# An antibody Fv against the Fe-S cluster assembly protein IscA

The target is the iron-binding protein IscA from Bacillota: MIVITEKAINFLNKKGRREVIIEYPEYRASCECAFVQVPEIFAKKPKTEENYCKTVVDGVEVFLSKQVALPAENDVTIDLDSFLGIKSLTVSGFKSED

The starting Fv, with heavy (HC) and light (LC) chains each numbered sequentially: VH: QVQLVQSGAEVKKPGSSVKVSCKASGGSPGRTIISWVRQAPGQGLEWMGWIIPSTGTTNYAQKFQGRVIITADESSNTAYMELNSLKSEDTAVYYCAKYTRKPVYIGGGNDYVMEAIWGQGTMVTVSS VL: DIVLTQTPLSLPVSLGDQASISCRSSQSIVDEDGDQELHWYLQKPGQSPKLLIYKVSNRASGVPDRFSGSGSGTDFTLKISRVEAEDLGVYFCSQTDSSSVFTFGAGTKLELK

Here is the predicted structure of the unmutated complex.
Amino acid sequence: MIVITEKAINFLNKKGRREVIIEYPEYRASCECAFVQVPEIFAKKPKTEENYCKTVVDGVEVFLSKQVALPAENDVTIDLDSFLGIKSLTVSGFKSED
Amino acid sequence: QVQLVQSGAEVKKPGSSVKVSCKASGGSPGRTIISWVRQAPGQGLEWMGWIIPSTGTTNYAQKFQGRVIITADESSNTAYMELNSLKSEDTAVYYCAKYTRKPVYIGGGNDYVMEAIWGQGTMVTVSS
Amino acid sequence: DIVLTQTPLSLPVSLGDQASISCRSSQSIVDEDGDQELHWYLQKPGQSPKLLIYKVSNRASGVPDRFSGSGSGTDFTLKISRVEAEDLGVYFCSQTDSSSVFTFGAGTKLELK
């Protein structure tokens, strides 16, 4: 199940945004960190929807990449974090149980 | 094993400019800010500004607005701080600090930690 | 601008003592989302500052569990349960506001009696 916290919803409302994408980020040029495979969340609309499964949670359109599997037993939480005064969405609950 | 290496000490005359470099070796995945902080001899820490290297977005302390320019070159993993119109009170050690919002994986979920790595400091002496 | 006031400015200790350092802000640092960007650093003699605690109570990587942070609103505390020689130096608190402006306290020097 996907859950969105109140502060994440408020953040999206302030930006006039109602769409988010959950997907694996593209590789960056980095020597030792390429092994990290964690879904990230972005406050944007996809250019095309064909590679995403769309769901609506609390009025937010959540575009989940088809490469990202929802956990069967855990909630996926969309939250808001602060990093040196800069706000950004977070997503948690993705973990390989197998 | 991230390290920040800053350019060497400089002696400057009033009215001139200084440009201090800060090169990162290695890196962690995550969102990054490079902050510049100075420390006059025997004094505390004074924030000057920061840059988000991936976007070039900057923020400057009001005290330094108009005198400081912070830039980054992602291809060389290097940030720069330029301070113009130097005065004797600008004599200080200048530090860069790289902050990374680093993902960590614990049990059944994702978590995030703040990683902060500081350069060795660059002494800038402004003498008339 | 937010002013951070640290007390004491100097804290003489013996090794093995508990130590407690206060940081008080001129106004609440709780932002509109409930976040508190209050951080602690240690600057050992002749070294660059190092992050100890971020966002009030989270220990940075490699920081021993004898360091703990607490507080909310305007009153924040760094505690060291058993001071070791490597803990000596100057401790700074800092905050980052919603415009990503940093401010630092004046520092607390932890030194041997």

All structures and changes in binding described here come from computation, not measurement.

## The loops around target residues 83 to 87

Design 1 changes I to G at HC position 33 (CDR-H1) and D to G at LC position 97 (CDR-L3). Predicted binding is weaker, so the starting Fv remains the reference, the best design so far. HC I33 rests against the target's F83, L84 and I86, whereas glycine only grazes I86. LC D97 has little contact to lose, which suggests that uncovering the hydrophobic patch is the main cost. (From here on, residues without a chain label belong to the target.)

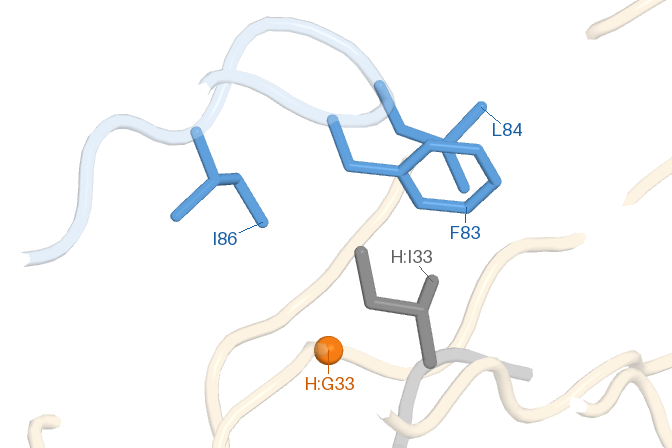
I to G at HC position 33 beside F83, L84 and I86, with the old side chain gray, the new one orange and target residues blue. These views use one predicted model apiece and draw its polar contacts as dashes; the text goes by what most predictions agree on, which may be fewer bonds.

Design 2 changes D to E at LC position 31 (CDR-L1), and the modelled interface deteriorates. Either acid forms a salt bridge with K87, but nearby LC E37 loses its packing on S82 and its hydrogen bonds to the backbone of F83 and G85. The longer side chain may disturb its neighbours in this setting. The mutation is dropped.

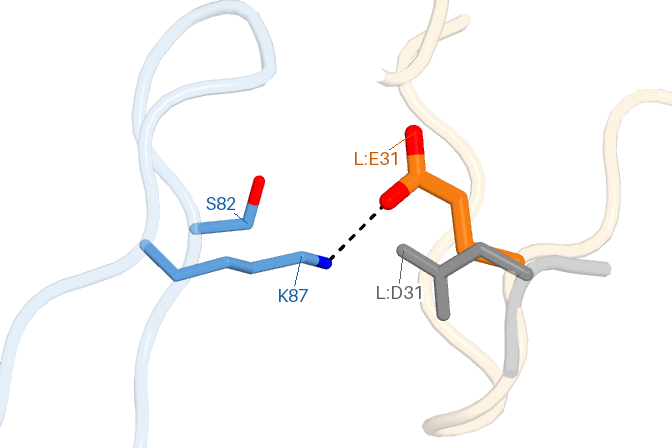
D to E at LC position 31, with S82 and K87.

Design 3 makes two mutations in CDR-H1, S to P at HC position 28 and I to K at HC position 33. The predicted loss is large, and neither is kept. Position 28 has no lasting contact before or after. The lysine touches I86 and hydrogen-bonds to the backbone of L84, but gives up the isoleucine's packing on F83 and L84, and the Fv shifts on the target. A charge probably suits this nonpolar patch poorly, though the proline may share the blame.

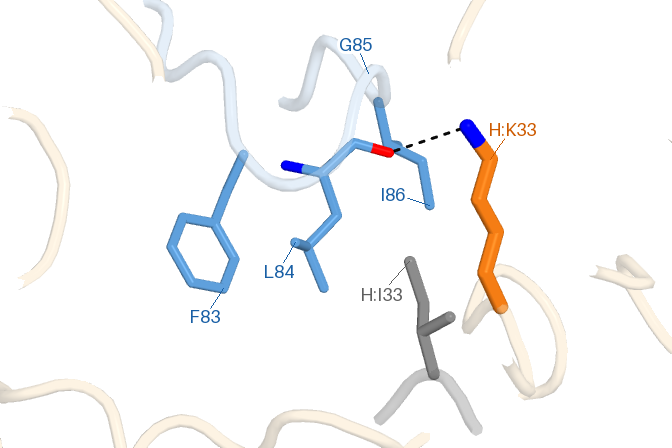
I to K at HC position 33, with F83, L84, G85 and I86.

## The base of CDR-H3

Design 4 changes M to W at HC position 114 and is predicted to boost binding. Methionine lies against F83 and L84. Tryptophan keeps F83 and adds a hydrogen bond to D81, which its ring NH can donate and methionine cannot. Some surrounding packing is lost, while HC W50 gains a hydrogen bond to the L84 backbone and HC R101 one to S88. An aromatic donor seems well matched to a spot where an acid adjoins a phenylalanine. This design becomes the reference.

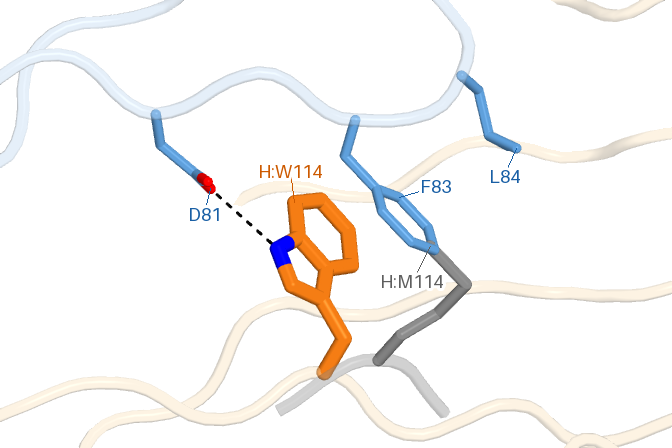
M to W at HC position 114, with D81, F83 and L84.

## CDR-L1 and its neighbours

Design 5 changes E to Y at LC position 37 (CDR-L1) and F to T at LC position 102 (CDR-L3). By the model it is less likely to bind, and it is set aside. The glutamate accepts hydrogen bonds from the backbone of F83, L84 and G85, a role that suits a carboxylate. Tyrosine retains the bond to S82 but none of these. Threonine, meanwhile, scarcely reaches L84, which the phenylalanine covers. Either loss could matter.

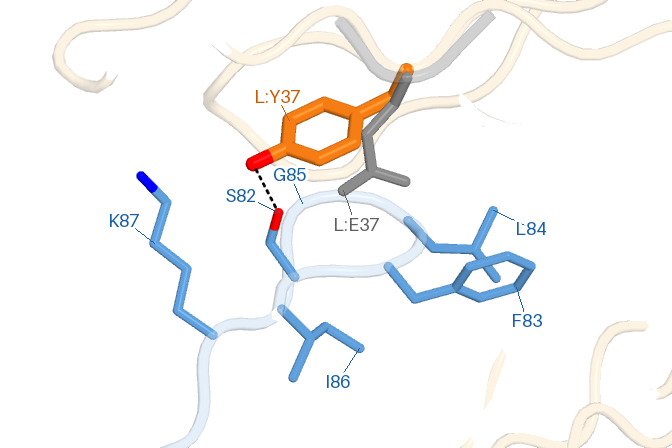
E to Y at LC position 37, with the target segment from S82 to K87.

Design 6 repeats D to E at LC position 31, now alongside HC W114. Predicted binding is essentially unchanged, and the reference stands. The salt bridge with K87 again survives while neighbours lose contacts, this time LC D35 with S82 and K87, and LC E37 with S82. The contacts do not explain why the cost appears in only one background.

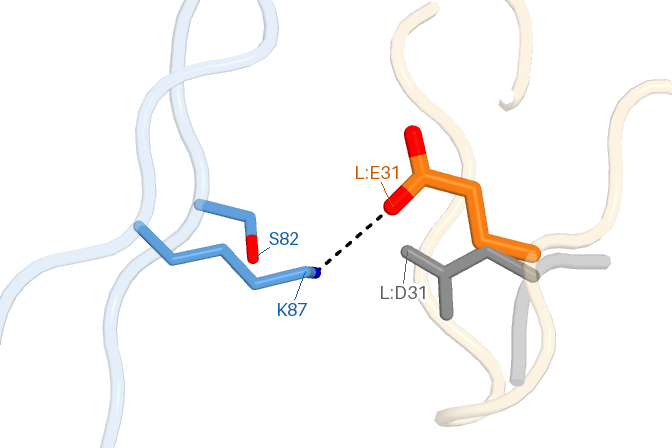
D to E at LC position 31, shown with S82 and K87.

Design 7 changes E to K at LC position 32, which leaves the modelled interface about level. A salt bridge with K14 gives way to two positive charges close together. That pair evidently contributes little, perhaps because flexible lysines can turn toward water. The glutamate stays.

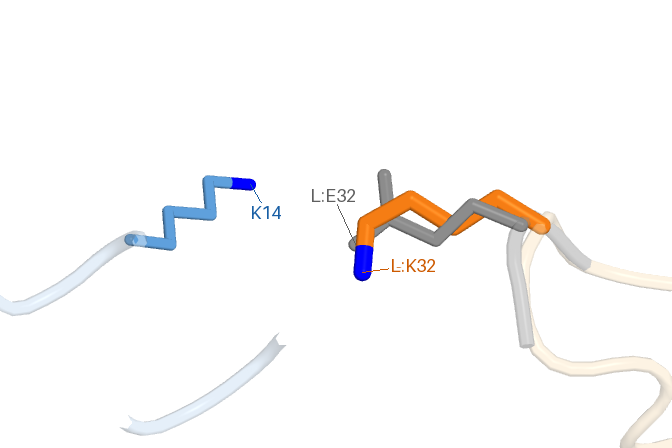
E to K at LC position 32, next to K14.

Design 8 changes R to L at HC position 31 (CDR-H1) and D to Y at LC position 33 (CDR-L1). The modelled interface improves, and both mutations enter the reference. The aspartate touches K7 and pairs with K87, whereas tyrosine spreads across N10, F11, K14, L80 and K87. Its ring can use both the hydrophobic residues and the aliphatic stems of the lysines. The leucine gives up the arginine's hydrogen bond to the I41 backbone and only brushes I86 and S88. Tyrosine is thus the likelier source of the gain, although it is not tested alone.

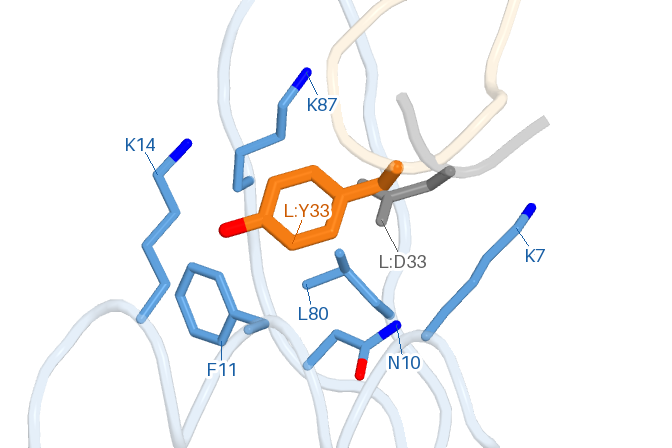
D to Y at LC position 33, with K7, N10, F11, K14, L80 and K87.

## The tip of CDR-H3

Design 9 changes L to Q at HC position 31 and G to L at HC position 109, with no clear effect on predicted binding. Glutamine adds a hydrogen bond to S88, and the new leucine lies against N74, G93 and K95, which glycine hardly reaches. However, HC P103 loses V38, HC Y105 loses K95 and HC G108 loses N74, so gains and losses may cancel. Neither mutation is kept.

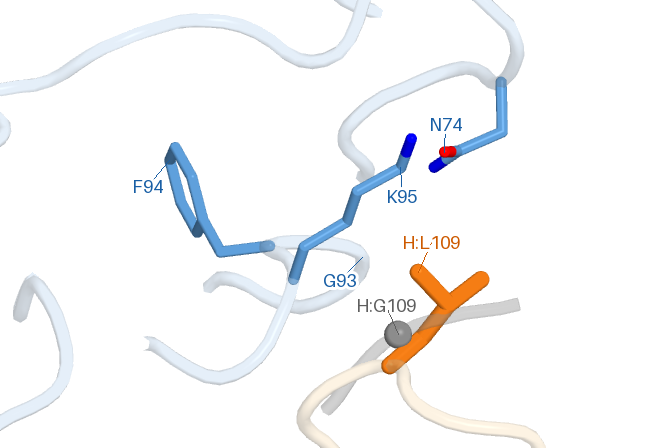
G to L at HC position 109, with N74, G93, F94 and K95.

Design 10 changes G to T at HC position 108 and W to L at HC position 114. The pair is predicted to diminish binding and is discarded. The backbone at position 108 trades its hydrogen bond with N74 for one with G93, and the Fv shifts. Leucine contacts F83 and L84 but cannot bond to D81, and HC W50 loses its hold on L84 and I86. Both the altered loop and the missing tryptophan are plausible causes.

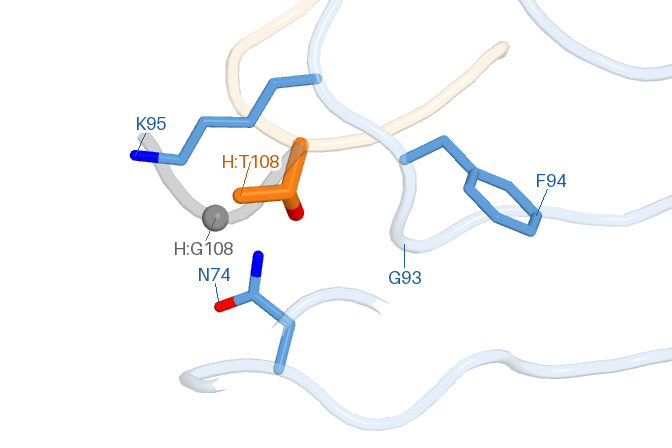
G to T at HC position 108, with N74, G93, F94 and K95.

Design 11 changes G to Y at HC position 109 and N to S at HC position 110. Predicted binding is stronger, making this the new reference. Tyrosine settles against N74, G93 and K95. Serine preserves the asparagine's hydrogen bonds to the backbone of G93 and F94, and packs against V38 and F94 where asparagine meets V38 and S92. HC G108 now bonds to S96 in place of N74. Leucine reaches the same residues as tyrosine in design 9 without a net gain, so the benefit may come from the flat ring, the smaller neighbour or both.

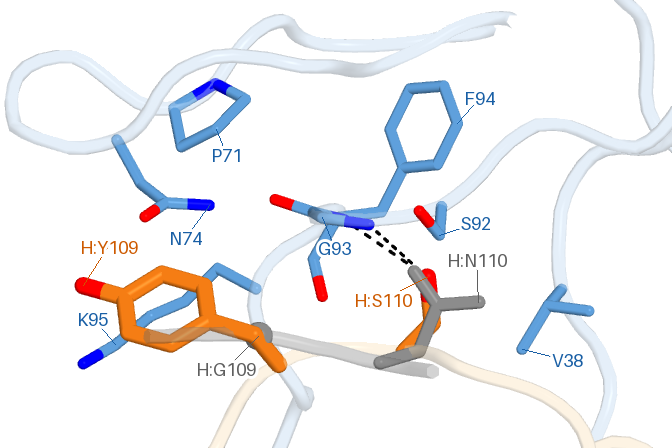
G to Y at HC position 109 and N to S at HC position 110, with V38, P71, N74 and S92 to K95.

## Around the core of the interface

Design 12 changes P to R at HC position 29 (CDR-H1), and predicted binding holds steady. Proline sits against F35, while arginine skims several residues, including the acidic E32 and E40, without a stable salt bridge. Nearby opposite charges seem to offer little unless they actually pair. The proline stays.

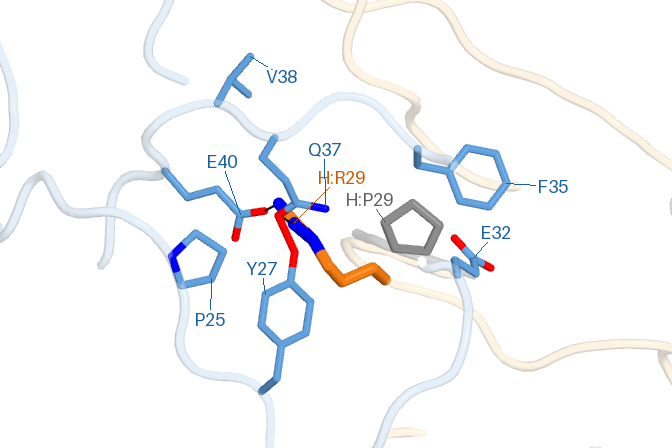
P to R at HC position 29, with P25, Y27, E32, F35, Q37, V38 and E40.

Design 13 changes I to V at HC position 52 (CDR-H2) and is about as likely to bind, by the model. The shorter side chain loses most of its contact with I86. HC I33 and HC W50 also cover that residue, which may explain the tolerance. The reference is unchanged.

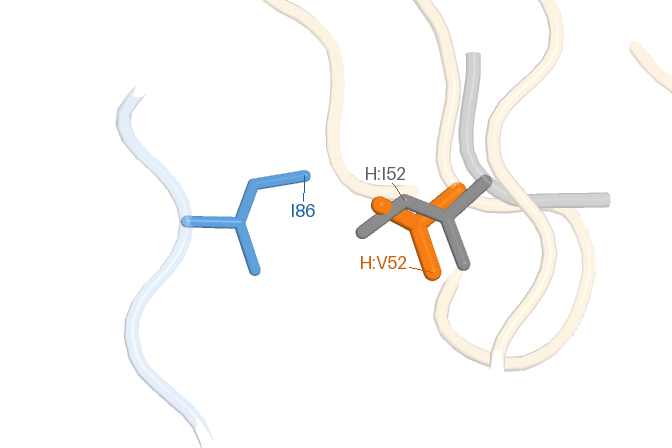
I to V at HC position 52, beside I86.

Design 14 changes R to T at HC position 101 (CDR-H3) and D to N at LC position 35 (CDR-L1). It brings neither a predicted gain nor a loss, and is not adopted. Threonine gives up the arginine's salt bridge with D81 and its contacts with S88 and T90, resting on F83 instead. Asparagine turns a salt bridge with K7 into a hydrogen bond. New packing on F83 by HC L31 and HC I33 may compensate.

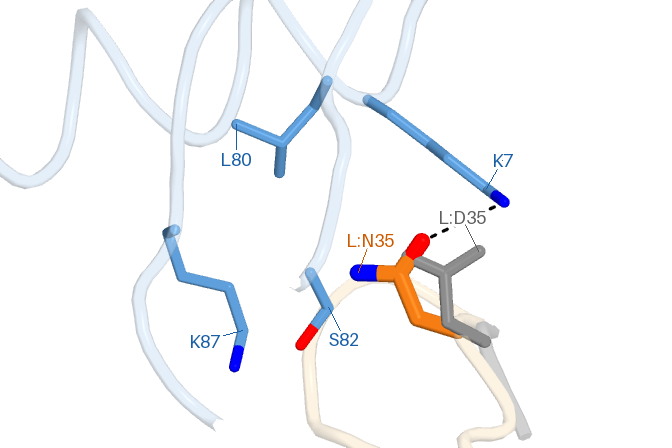
D to N at LC position 35, with K7, L80, S82 and K87.

Design 15 changes G to Q at HC position 108, and the modelled interface is no better or worse. The main-chain hydrogen bond with S96 persists, a further bond to S96 is lost, and the glutamine side chain finds no partner. This position appears to work through its backbone, and the glycine is retained.

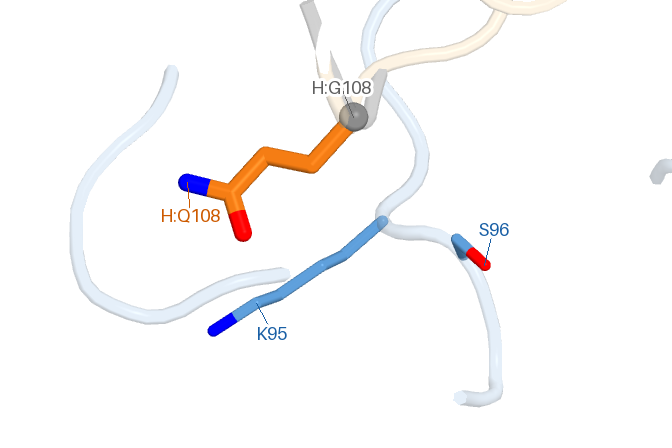
G to Q at HC position 108, with K95 and S96.

Design 16 changes D to N at LC position 35 and F to E at LC position 102. Predicted binding stays much the same, so neither is carried forward. Asparagine again hydrogen-bonds to K7, glutamate largely loses the phenylalanine's contact with L84, and LC E37 regains S82. Since the ring at position 102 can be spared here, the loss in design 5 more probably reflects replacing LC E37.

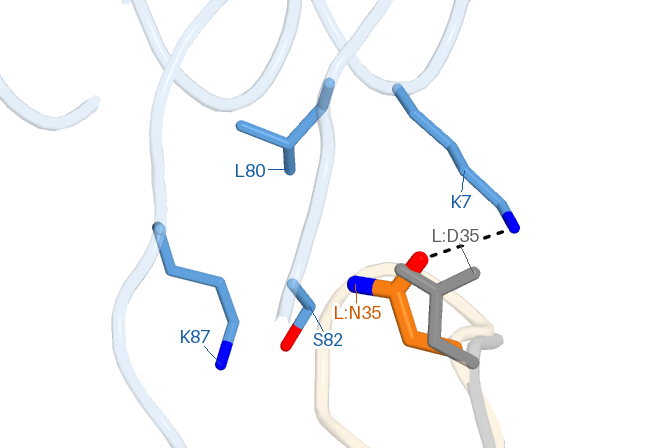
D to N at LC position 35, shown with K7, L80, S82 and K87.

## CDR-H3 from tip to base

Design 17 restores two starting residues, S to N at HC position 110 and W to M at HC position 114. The result is a predicted loss, and the reference stands. Asparagine keeps the bonds to G93 and F94 and adds contacts with V91 and S92. Methionine regains L84 but forfeits the bond to D81, and HC W50 lets go of L84 and I86. This largely reverses design 4 and points toward position 114.

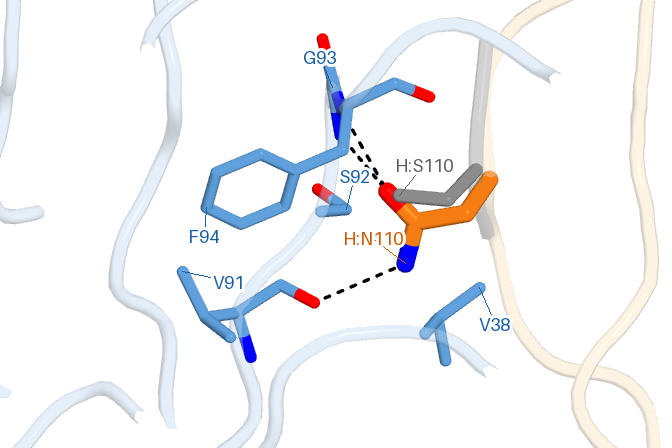
S to N at HC position 110, with V38 and V91 to F94.

Design 18 changes S to L at HC position 110 and W to I at HC position 114. Predicted binding is comparable to that of the reference, which stays. Leucine lacks the serine's side-chain hydrogen bonds but maintains the main-chain pairing with G93 and F94, and packs against V38, S92 and F94. Isoleucine touches F83 without bonding to D81, while HC L31, I33 and R101 close in on F83. Tryptophan is therefore replaceable in this combination. Similar F83 packing appears in designs 10 and 17, so the contacts do not fully explain the difference.

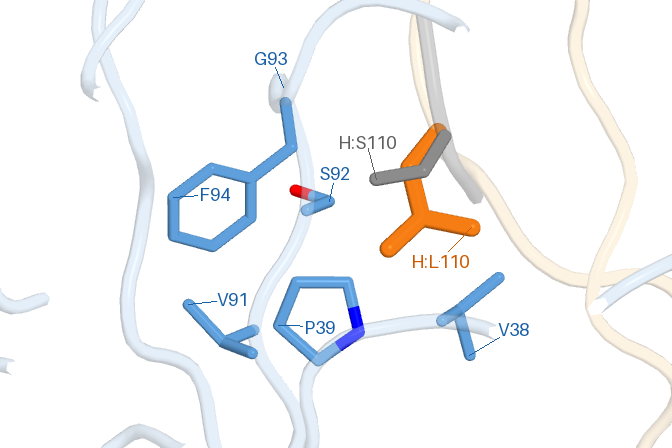
S to L at HC position 110, with V38, P39 and V91 to F94.

## What IscA asks of a binder

The best design overall is design 11, with far stronger predicted binding than the start and a confidently modelled interface. It carries HC L31, Y109, S110 and W114, together with LC Y33.

Its sequence is: VH: QVQLVQSGAEVKKPGSSVKVSCKASGGSPGLTIISWVRQAPGQGLEWMGWIIPSTGTTNYAQKFQGRVIITADESSNTAYMELNSLKSEDTAVYYCAKYTRKPVYIGGYSDYVWEAIWGQGTMVTVSS VL: DIVLTQTPLSLPVSLGDQASISCRSSQSIVDEYGDQELHWYLQKPGQSPKLLIYKVSNRASGVPDRFSGSGSGTDFTLKISRVEAEDLGVYFCSQTDSSSVFTFGAGTKLELK

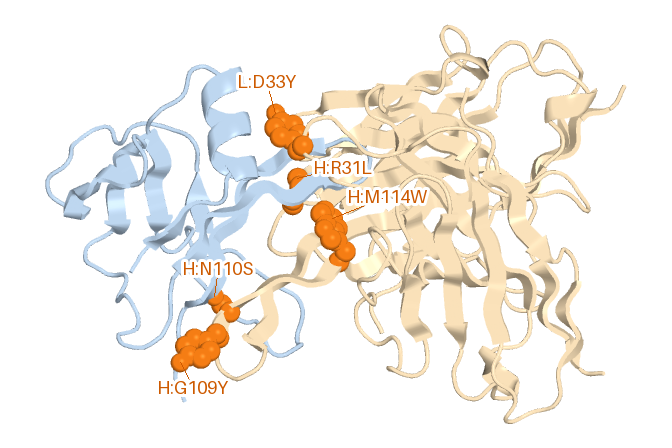
The final complex, with the target pale blue, the binder pale orange and side chains that differ from the start as orange spheres.

The predictions favor a nonpolar cover over F83, L84 and I86, supplied by HC I33, W50, Y99 and W114, with a carboxylate at LC position 37 to meet the backbone of that segment. At HC position 114 they favor tryptophan, which also bonds to D81 and is the only mutation to give a predicted gain alone.

On either side, they favor aromatic packing: tyrosine at LC position 33 against the helix bearing F11, and tyrosine at HC position 109 against N74, G93 and K95, each supported as part of a pair of mutations. CDR-H3 is best kept in backbone register with G93, F94 and S96, with serine at position 110 a suitable choice.

The salt bridges to K7 and K14 appear negotiable, as do HC positions 29 and 52. The predictions argue against glycine or lysine at HC position 33, tyrosine in place of LC E37, and lengthening LC D31, which never helps. They also caution against giving up HC W114 unless other changes compensate.